Substitutions in a minibinder against dTDP-4-dehydrorhamnose 3,5-epimerase

Target, a gammaproteobacterial dTDP-4-dehydrorhamnose 3,5-epimerase: MGESVDNIIKYISLKKISHPLGDVWHAIKSSDSEYVGFGEAYFSFIKKGKIKGWKKHKKATLNLIVPVGEIKFFAYDEEQEDKHSKLSSFTLSEENYFRLTVPSGIWLAFKGLKERNMLLNVSDYSHDPSEVEAIEIENFPINLND

Starting design, a 68-residue minibinder: QRRRYLSDTQRAFIQAAIRSYRRKHGRVDVADLRALARDEAGRRYLPPSTAAALDGLTDDQIAALLRQ

Here is the predicted structure of the unmutated complex.
């Protein structure tokens, strides 16, 4: 049986620590097994109903967290032979507070679900356009308008 | 055209590219698809391995894809 995108992508519950002066929300530690090194970290925003993607990193591993709003991520593995194992989705939000670890070789797109949506990405590579492939949403064989 | 030349995934990408190109430009012919396989502009349509597979097809095989 082939390996599903669900088994390749890591989807890790993150802690929120209550405190009377202000809560602490965990993100990523160098001791986490999903952490494979540091190249850069950035925040990215997406408006309600908008979709960014599709992008595939040939080298970089992404660690994605959504501390503001709600974002639905779509992951597609073009090397997977089984049609139903090629595509998965994961919703991250303030209320569903998880980290999504996306290894190299996986196509990623994401859609903003709230009025304000912000992700944090912690990647093991600095920005390098030569390691990124991009296909426009309308050119991809997957229809995201469910 | 045979499955041994294109995987199901490669075929899906090429068919999506044909539909998108036709929608934007009105028509698509063999020369258009071969250009998508070879040119930098085609990278917005096809993964590199799919583009290589498409470019490896004969004109008759590409024409057959357009008739689907």
């Amino acid at each position: 049986m082939g390996e599903s995108v669900d088994n390749i992508i890591k989807y890790i519950s993150l802690k929120k620590i209550s405190h009377p002066l202000g809560d602490v929300w965990h993100a990523i530690k160098s001791s986490d097994s999903e952490y494979v090194g540091f190249g850069e970290a950035y925040f990215s925003f997406i408006k309600k109903g908008k979709i960014k993607g599709w992008k595939k990193h040939k080298k970089a591993t992404l660690n994605l967290i959504v501390p503001v709003g709600e974002i639905k991520f779509f992951a597609y593995d073009e090397e997977q032979e089984d049609k139903h194992s090629k595509l998965s989705s994961f919703t991250l939000s303030e209320e569903n507070y998880f980290r999504l670890t996306v290894p190299s070789g996986i196509w990623l797109a994401f859609k903003g679900l709230k009025e304000r949506n912000m992700l944090l990405n912690v990647s093991d590579y600095s920005h390098d356009p030569s390691e990124v492939e991009a296909i426009e949403i309308e050119n991809f064989p997957i229809n995201l308008n469910d | 055209q045979r499955r041994r030349y294109l995987s199901d995934t490669q075929r899906a990408f090429i068919q999506a590219a044909i539909r998108s190109y036709r929608r934007k430009h009105g028509r698509v012919d063999v020369a258009d698809l071969r250009a998508l396989a070879r040119d930098e502009a085609g990278r917005r349509y096809l993964p590199p391995s799919t583009a290589a597979a498409l470019d490896g097809l004969t004109d008759d095989q590409i024409a057959a894809l357009l008739r689907q």

The site combines a nonpolar patch (target Tyr76, Trp107, Ile135, Phe140 and Pro141) with a largely acidic border (Glu78, Glu79, Glu81, Glu133, Glu136 and Glu138), along with Lys86 and Asn139. The starting design meets it with helix 1, which carries Thr9, Ala12, Phe13, Ala16 and Ser20, and with residues 44 to 48, which run from helix 3 through a loop into helix 4. Below, residues numbered above 68 belong to the target and all others to the binder.

None of these binders has been made or assayed, and all structures and outcomes are computed. Each trial is compared with the working design, the best so far, which initially is the starting design.

Trial 1. Leu46Pro ranks far worse. The loop leucine only grazes target Ile135, yet with proline no reliable binding mode is predicted. Proline restricts the backbone and removes its amide hydrogen, so it may distort the loop that positions Pro47.

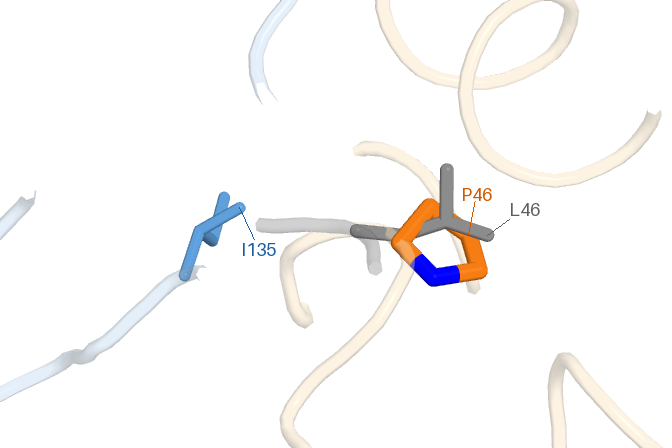
Leu46Pro beside target Ile135, with the old side chain gray, the new one orange and target residues blue, as in all close-ups. These views use one predicted model apiece and draw its polar contacts as dashes; the discussion ignores those that don't recur across predictions.

Trial 2. Thr9Leu leaves the ranking about level and is not kept. Threonine touches target Glu78 and hydrogen-bonds to Lys86, whereas leucine lies against Tyr76, Glu78, Trp107, Phe140 and Pro141. The binder shifts, and Ala16 and Ser20 lose interactions with Pro141 and Asn139, respectively. The new nonpolar contact may simply offset these losses.

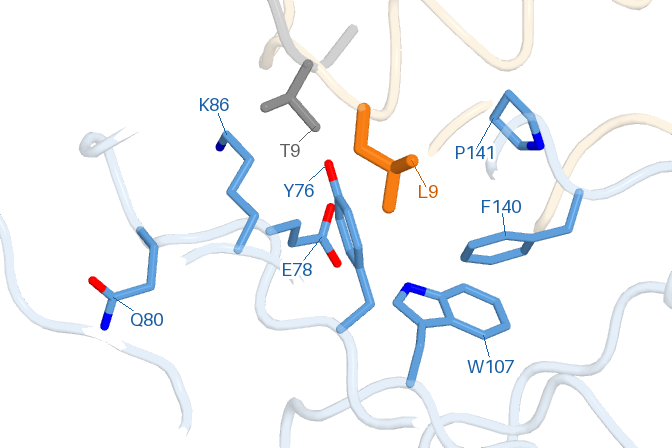
Thr9Leu with target Tyr76, Glu78, Lys86, Trp107, Phe140 and Pro141.

Trial 3. Ala12Leu with Lys24Gln performs much like the working design in silico, and neither is retained. Leucine rests on target Pro141 just as alanine does, and Gln24 only brushes Asn139. The added bulk at position 12 finds no new partner.

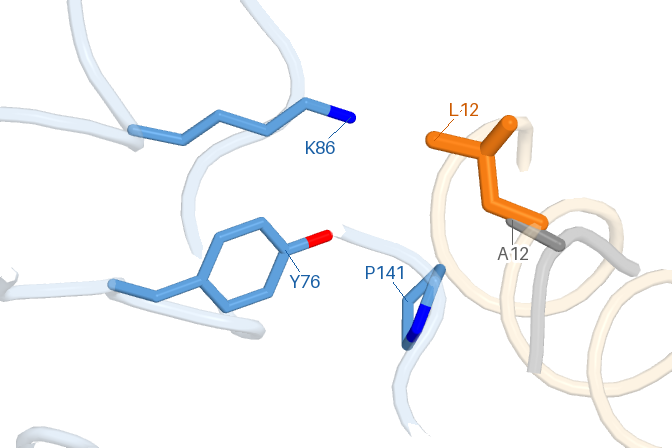
Ala12Leu with target Tyr76, Lys86 and Pro141.

Trial 4. Ala12Glu is expected to enhance affinity and enters the working design. This helix 1 position trades its contact with target Pro141 for a salt bridge to Lys86, a positive charge in an otherwise acidic border. The pairing apparently outweighs a new approach between the like charges of binder Asp8 and target Glu81.

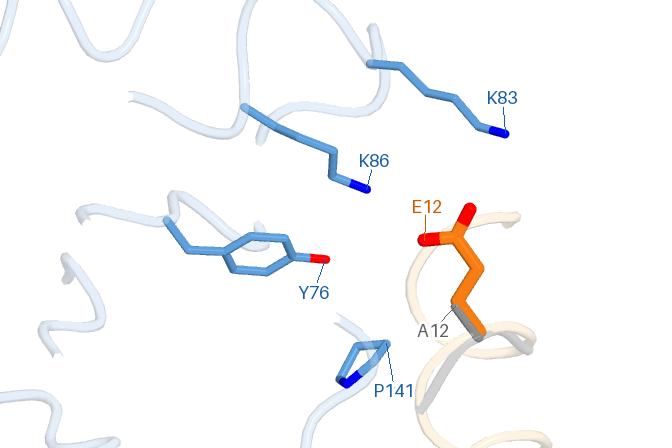
Ala12Glu with target Tyr76, Lys83, Lys86 and Pro141.

Trial 5. Ser7Gln with Phe13Met is strongly disfavored by the calculation. In the working design, Ser7 hydrogen-bonds to target Glu81, and Phe13 sits against Tyr76, Ile135, Phe140 and Pro141. The variant has no dependable predicted placement. Flexible methionine may replace the flat ring poorly, although the substitutions are not separated.

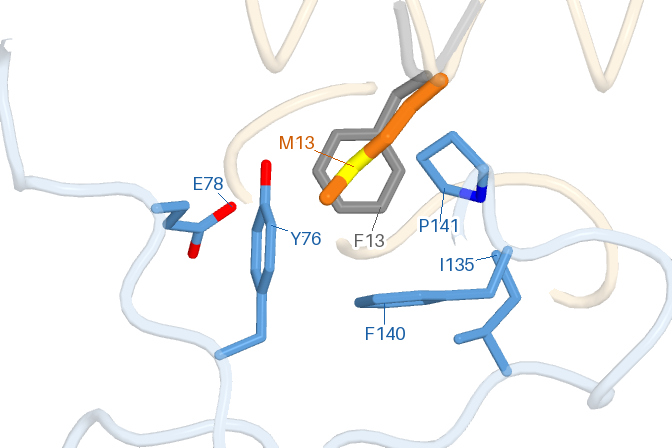
Phe13Met with target Tyr76, Ile135, Phe140 and Pro141.

Trial 6. Tyr45Arg with Leu46Val underperforms by a wide margin in silico. Tyr45, in helix 3, normally lies against target Asn139, with Leu46 at the edge of Ile135, but the variant yields no credible complex. Either losing the ring or placing a β-branched residue in the loop could be responsible.

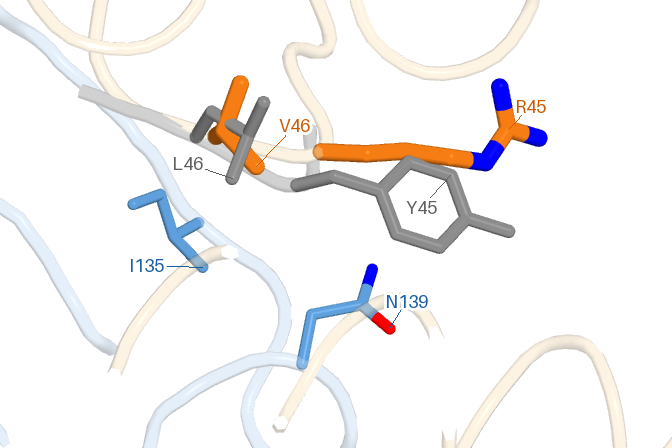
Tyr45Arg and Leu46Val with target Ile135 and Asn139.

Trial 7. Thr9Lys ranks worse. In the working design, Thr9 hydrogen-bonds to target Glu81 and Lys86. Lysine instead extends along Glu78, Glu79 and Gln80, bonding to the backbone of both glutamates without forming a salt bridge. These contacts seem a poor exchange for those of threonine.

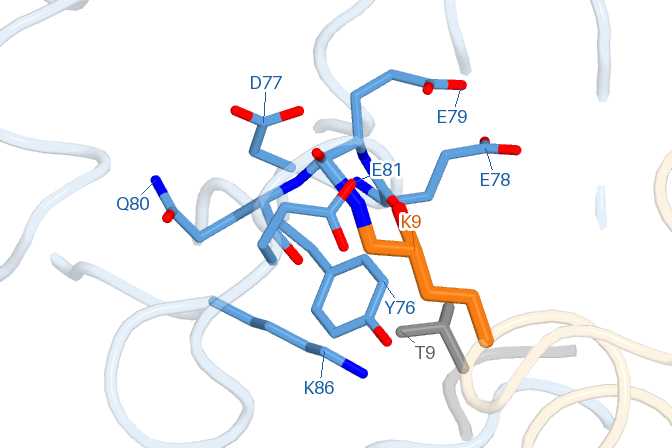
Thr9Lys with target Glu78, Glu79, Gln80, Glu81 and Lys86.

Trial 8. Leu46Phe with Pro47Ser is expected to reduce affinity. Phe46, like leucine, hardly reaches target Ile135. Ser47 hydrogen-bonds to Glu78 but gives up the fit of proline against Glu78, Trp107 and Ile135. Binder Arg23 and Arg44 also lose bonds to the backbone of Glu138 and Glu136, respectively. The lost proline packing is a plausible cause, though it is not isolated here.

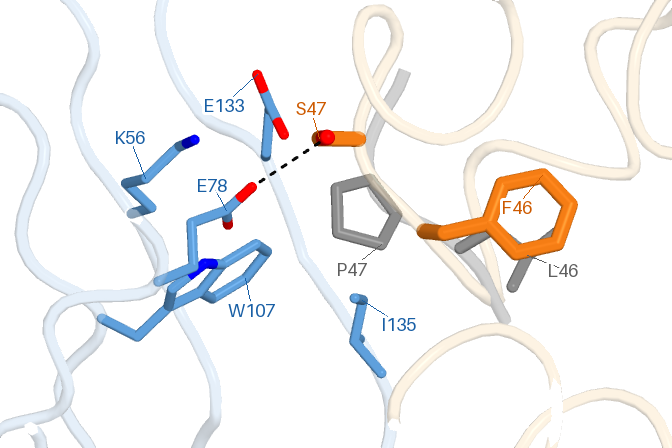
Pro47Ser and Leu46Phe with target Glu78, Trp107 and Ile135.

Trial 9. Thr9Val is disfavored by the calculation. Valine has nearly the shape of threonine and still touches target Glu78, but the hydrogen bonds to Glu81 and Lys86 disappear, as does a salt bridge from binder Arg44 to Glu136. The hydroxyl therefore appears to matter, and valine lacks the wider nonpolar reach that may compensate with leucine.

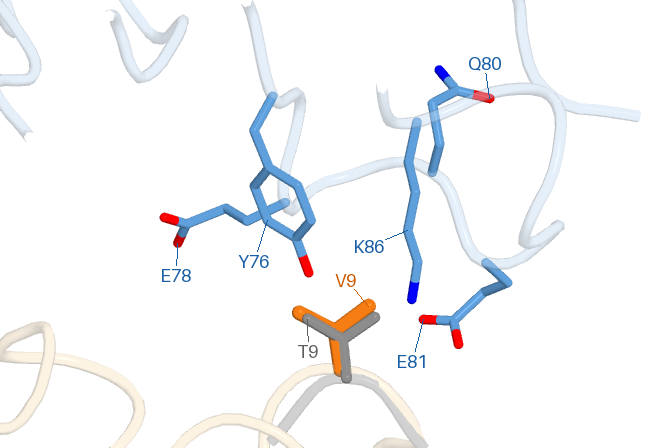
Thr9Val with target Glu78, Glu81 and Lys86.

Trial 10. Ala16Val underperforms in silico. Valine keeps the contact with target Pro141 and adds Asn139, but further along helix 1, Ser20 loses its packing against Asn139 and Arg23 its bond to the Glu138 backbone. The branched side chain probably holds the helix off the surface.

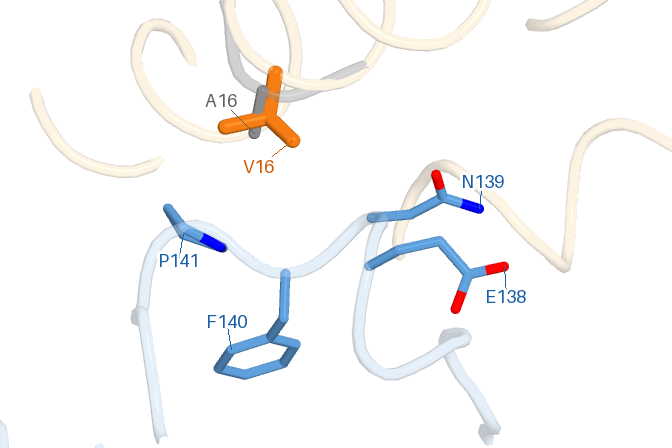
Ala16Val with target Glu138, Asn139 and Pro141.

Trial 11. Phe13Trp with Arg43Leu ranks far worse. Arg43, in helix 3, only skims target Ala134 and Ile135, while Phe13 occupies the nonpolar patch. The variant cannot be placed with confidence. Tryptophan may be too large for the patch, but an effect of Leu43 cannot be excluded.

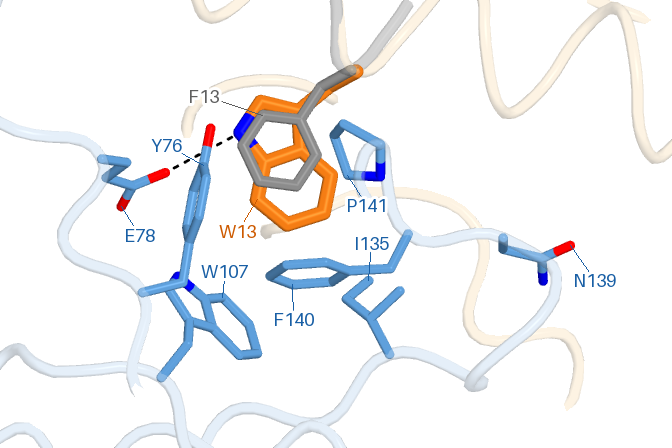
Phe13Trp with target Tyr76, Trp107, Ile135, Phe140 and Pro141.

Trial 12. Ser20Gly with Ser49Arg is favored by the calculation, and both join the working design. Gly20 gives up the hydrogen bond and most of the contact with target Asn139, and binder Arg44 loses its backbone bond to Glu136. In helix 4, where Ser49 scarcely meets Glu78, arginine forms a salt bridge with Glu79. That pairing is a likely benefit, although the contribution of glycine is unresolved.

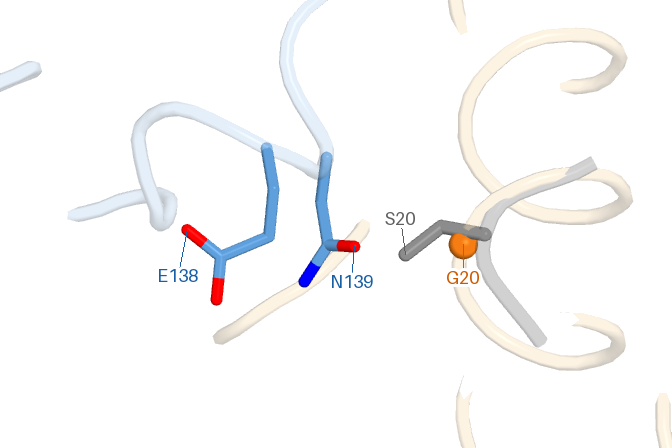
Ser20Gly with target Glu138 and Asn139.

Trial 13. Arg27Ser with Pro48Ser outperforms the working design in silico, and both are carried forward. Loop position 27 has no stable target contact with either residue. Pro48 merely rests against target Glu133, whereas Ser48 hydrogen-bonds to it through both side chain and backbone. Serine supplies a hydroxyl and an amide hydrogen that proline lacks, which may explain the gain, though an indirect effect of Ser27 is possible.

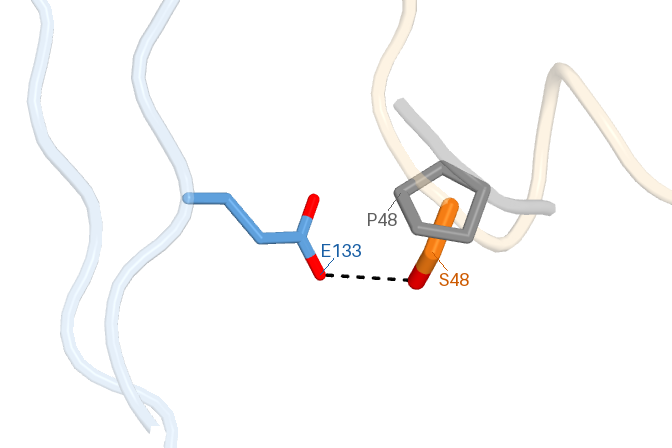
Pro48Ser with target Glu133.

Trial 14. Gly20Leu with Arg23Lys is expected to reduce affinity. Leucine packs against target Asn139, while lysine loses the hydrogen bonds of arginine to Asn139 and the Glu138 backbone. Binder Phe13 also parts from Ile135, and Ala16 from Pro141, suggesting that bulk at position 20 may lift helix 1.

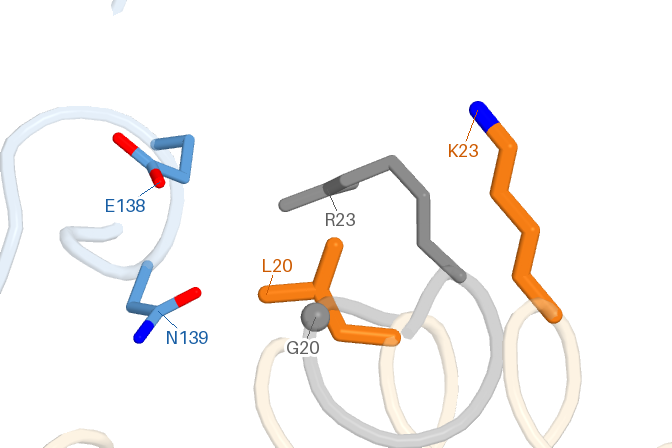
Gly20Leu and Arg23Lys with target Glu138 and Asn139.

Trial 15. Pro47Ala ranks worse. Alanine retains target Trp107 and touches Glu133 but loses Glu78 and Ile135. Across the interface, binder Ser7 and Thr9 lose their hydrogen bonds to Glu81, despite some new helix 1 contacts. The proline ring appears both to fill the surface and to help orient the binder.

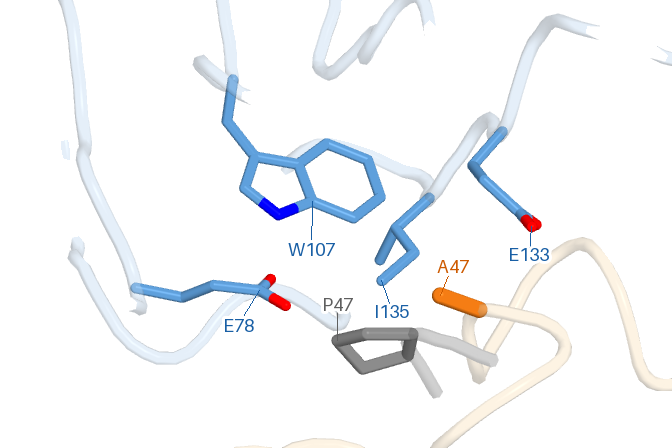
Pro47Ala with target Glu78, Trp107, Glu133 and Ile135.

Trial 16. Ser7Thr with Arg23Lys makes little difference to predicted affinity and is set aside. Threonine preserves the hydrogen bond to target Glu81, while Lys23 again has no lasting contact. The bonds of Arg23 thus seem dispensable, which points toward Leu20 as the main liability in trial 14.

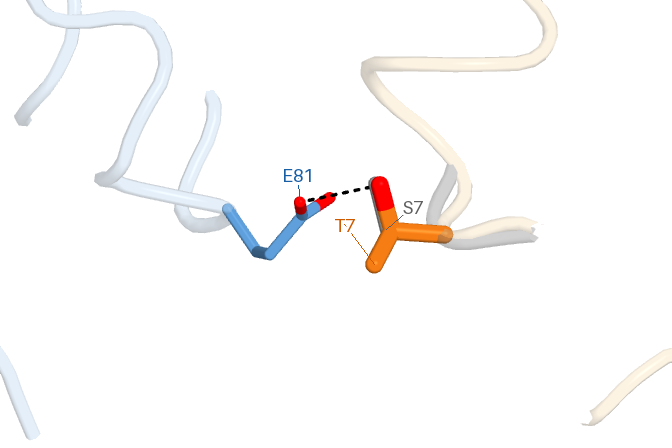
Ser7Thr with target Glu81.

Trial 17. Asp8Glu with Ala35Arg ranks about the same, and the working design stands. Asp8 lies close to the like charge of target Glu81, which Glu8 only grazes. Position 35, in helix 2, stays clear of the target. Easing the apparent repulsion brings no evident benefit.

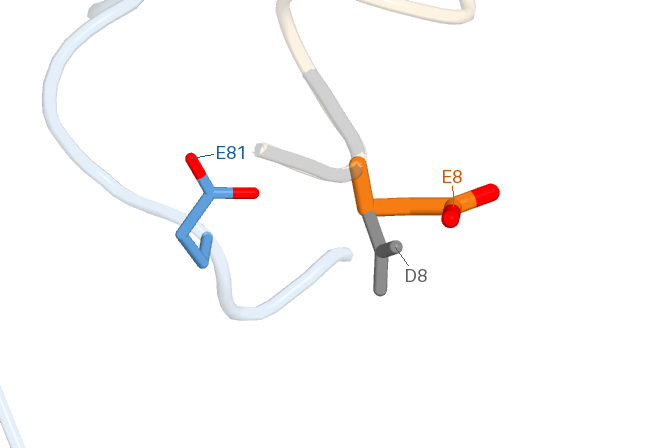
Asp8Glu with target Glu81.

Trial 18. Arg44Lys with Thr58Ser is neither favored nor disfavored by the calculation and is not adopted. Both basic residues at position 44 make only glancing contact with target Ala134, Ile135, Glu136 and Asn139, and loop position 58 makes no persistent contact. These conservative substitutions leave the interface essentially intact.

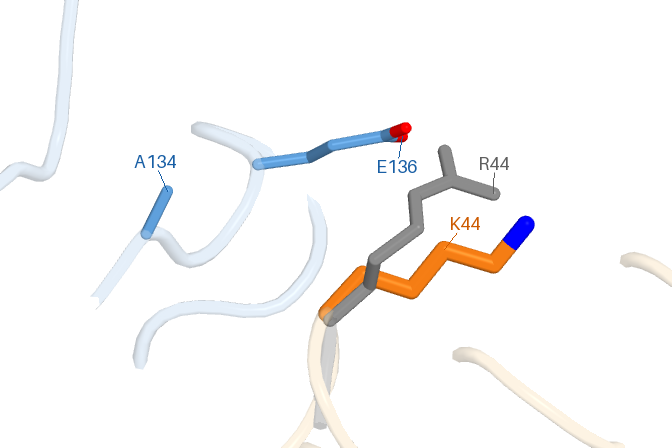
Arg44Lys with target Ala134 and Glu136.

Trial 19. Thr9Trp with Leu46Phe is expected to reduce affinity sharply. Tryptophan lies against target Tyr76, Lys83 and Lys86, and the hydrogen bonds of Thr9 vanish. So do the bond from binder Ser7 to Glu81 and the salt bridge from Glu12 to Lys86. Phe46 remains marginal to Ile135. The large ring at position 9 probably disrupts this polar network, although Phe46 is never tried alone.

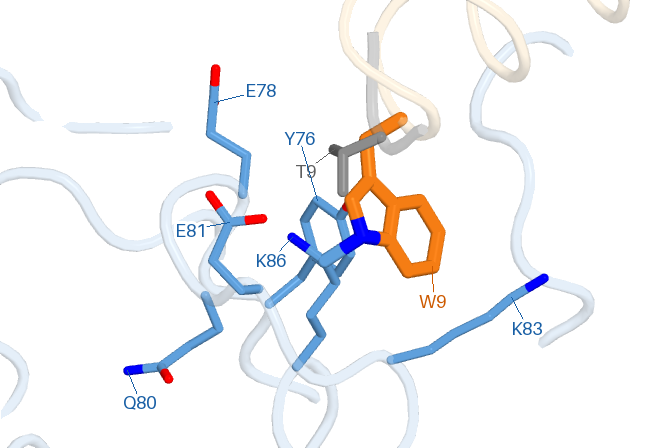
Thr9Trp with target Tyr76, Glu78, Glu81, Lys83 and Lys86.

The best design overall is that of trial 13, which carries Ala12Glu, Ser20Gly, Arg27Ser, Pro48Ser and Ser49Arg. It ranks far better than the starting design, and its interface is predicted with confidence.

Final design: QRRRYLSDTQREFIQAAIRGYRRKHGSVDVADLRALARDEAGRRYLPSRTAAALDGLTDDQIAALLRQ

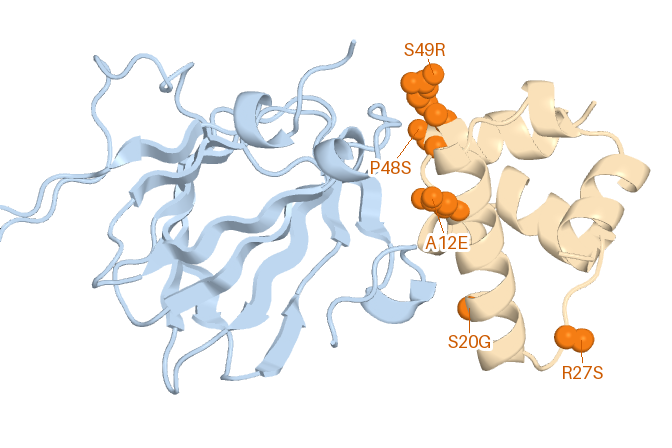
The whole final complex, with the target pale blue, the binder pale orange and side chains that differ from the start shown as orange spheres.

For this target, the predictions favor a closely fitted nonpolar center. Binder Phe13 covers target Tyr76, Ile135, Phe140 and Pro141, while binder Pro47 meets Trp107 and Ile135. Small residues at positions 16 and 20 appear to let helix 1 lie close to Pro141 and Asn139, the latter also contacted by binder Tyr45.

Around this center, the calculation favors polar side chains matched to particular target partners: a hydroxyl at position 7 for Glu81, Thr9 for Glu81 and Lys86, and Glu12 for Lys86. Ser48 for Glu133 and Arg49 for Glu79 also belong to the favored design, though each arrives with a second substitution.

The predictions argue against lysine or valine at position 9, valine at 16, proline at 46 and alanine at 47. On the less direct evidence of paired substitutions, they also discourage tryptophan at 9, leucine at 20 and replacement of Phe13, Tyr45 or Leu46. An added contact is not expected to help when it displaces those its neighbors already make.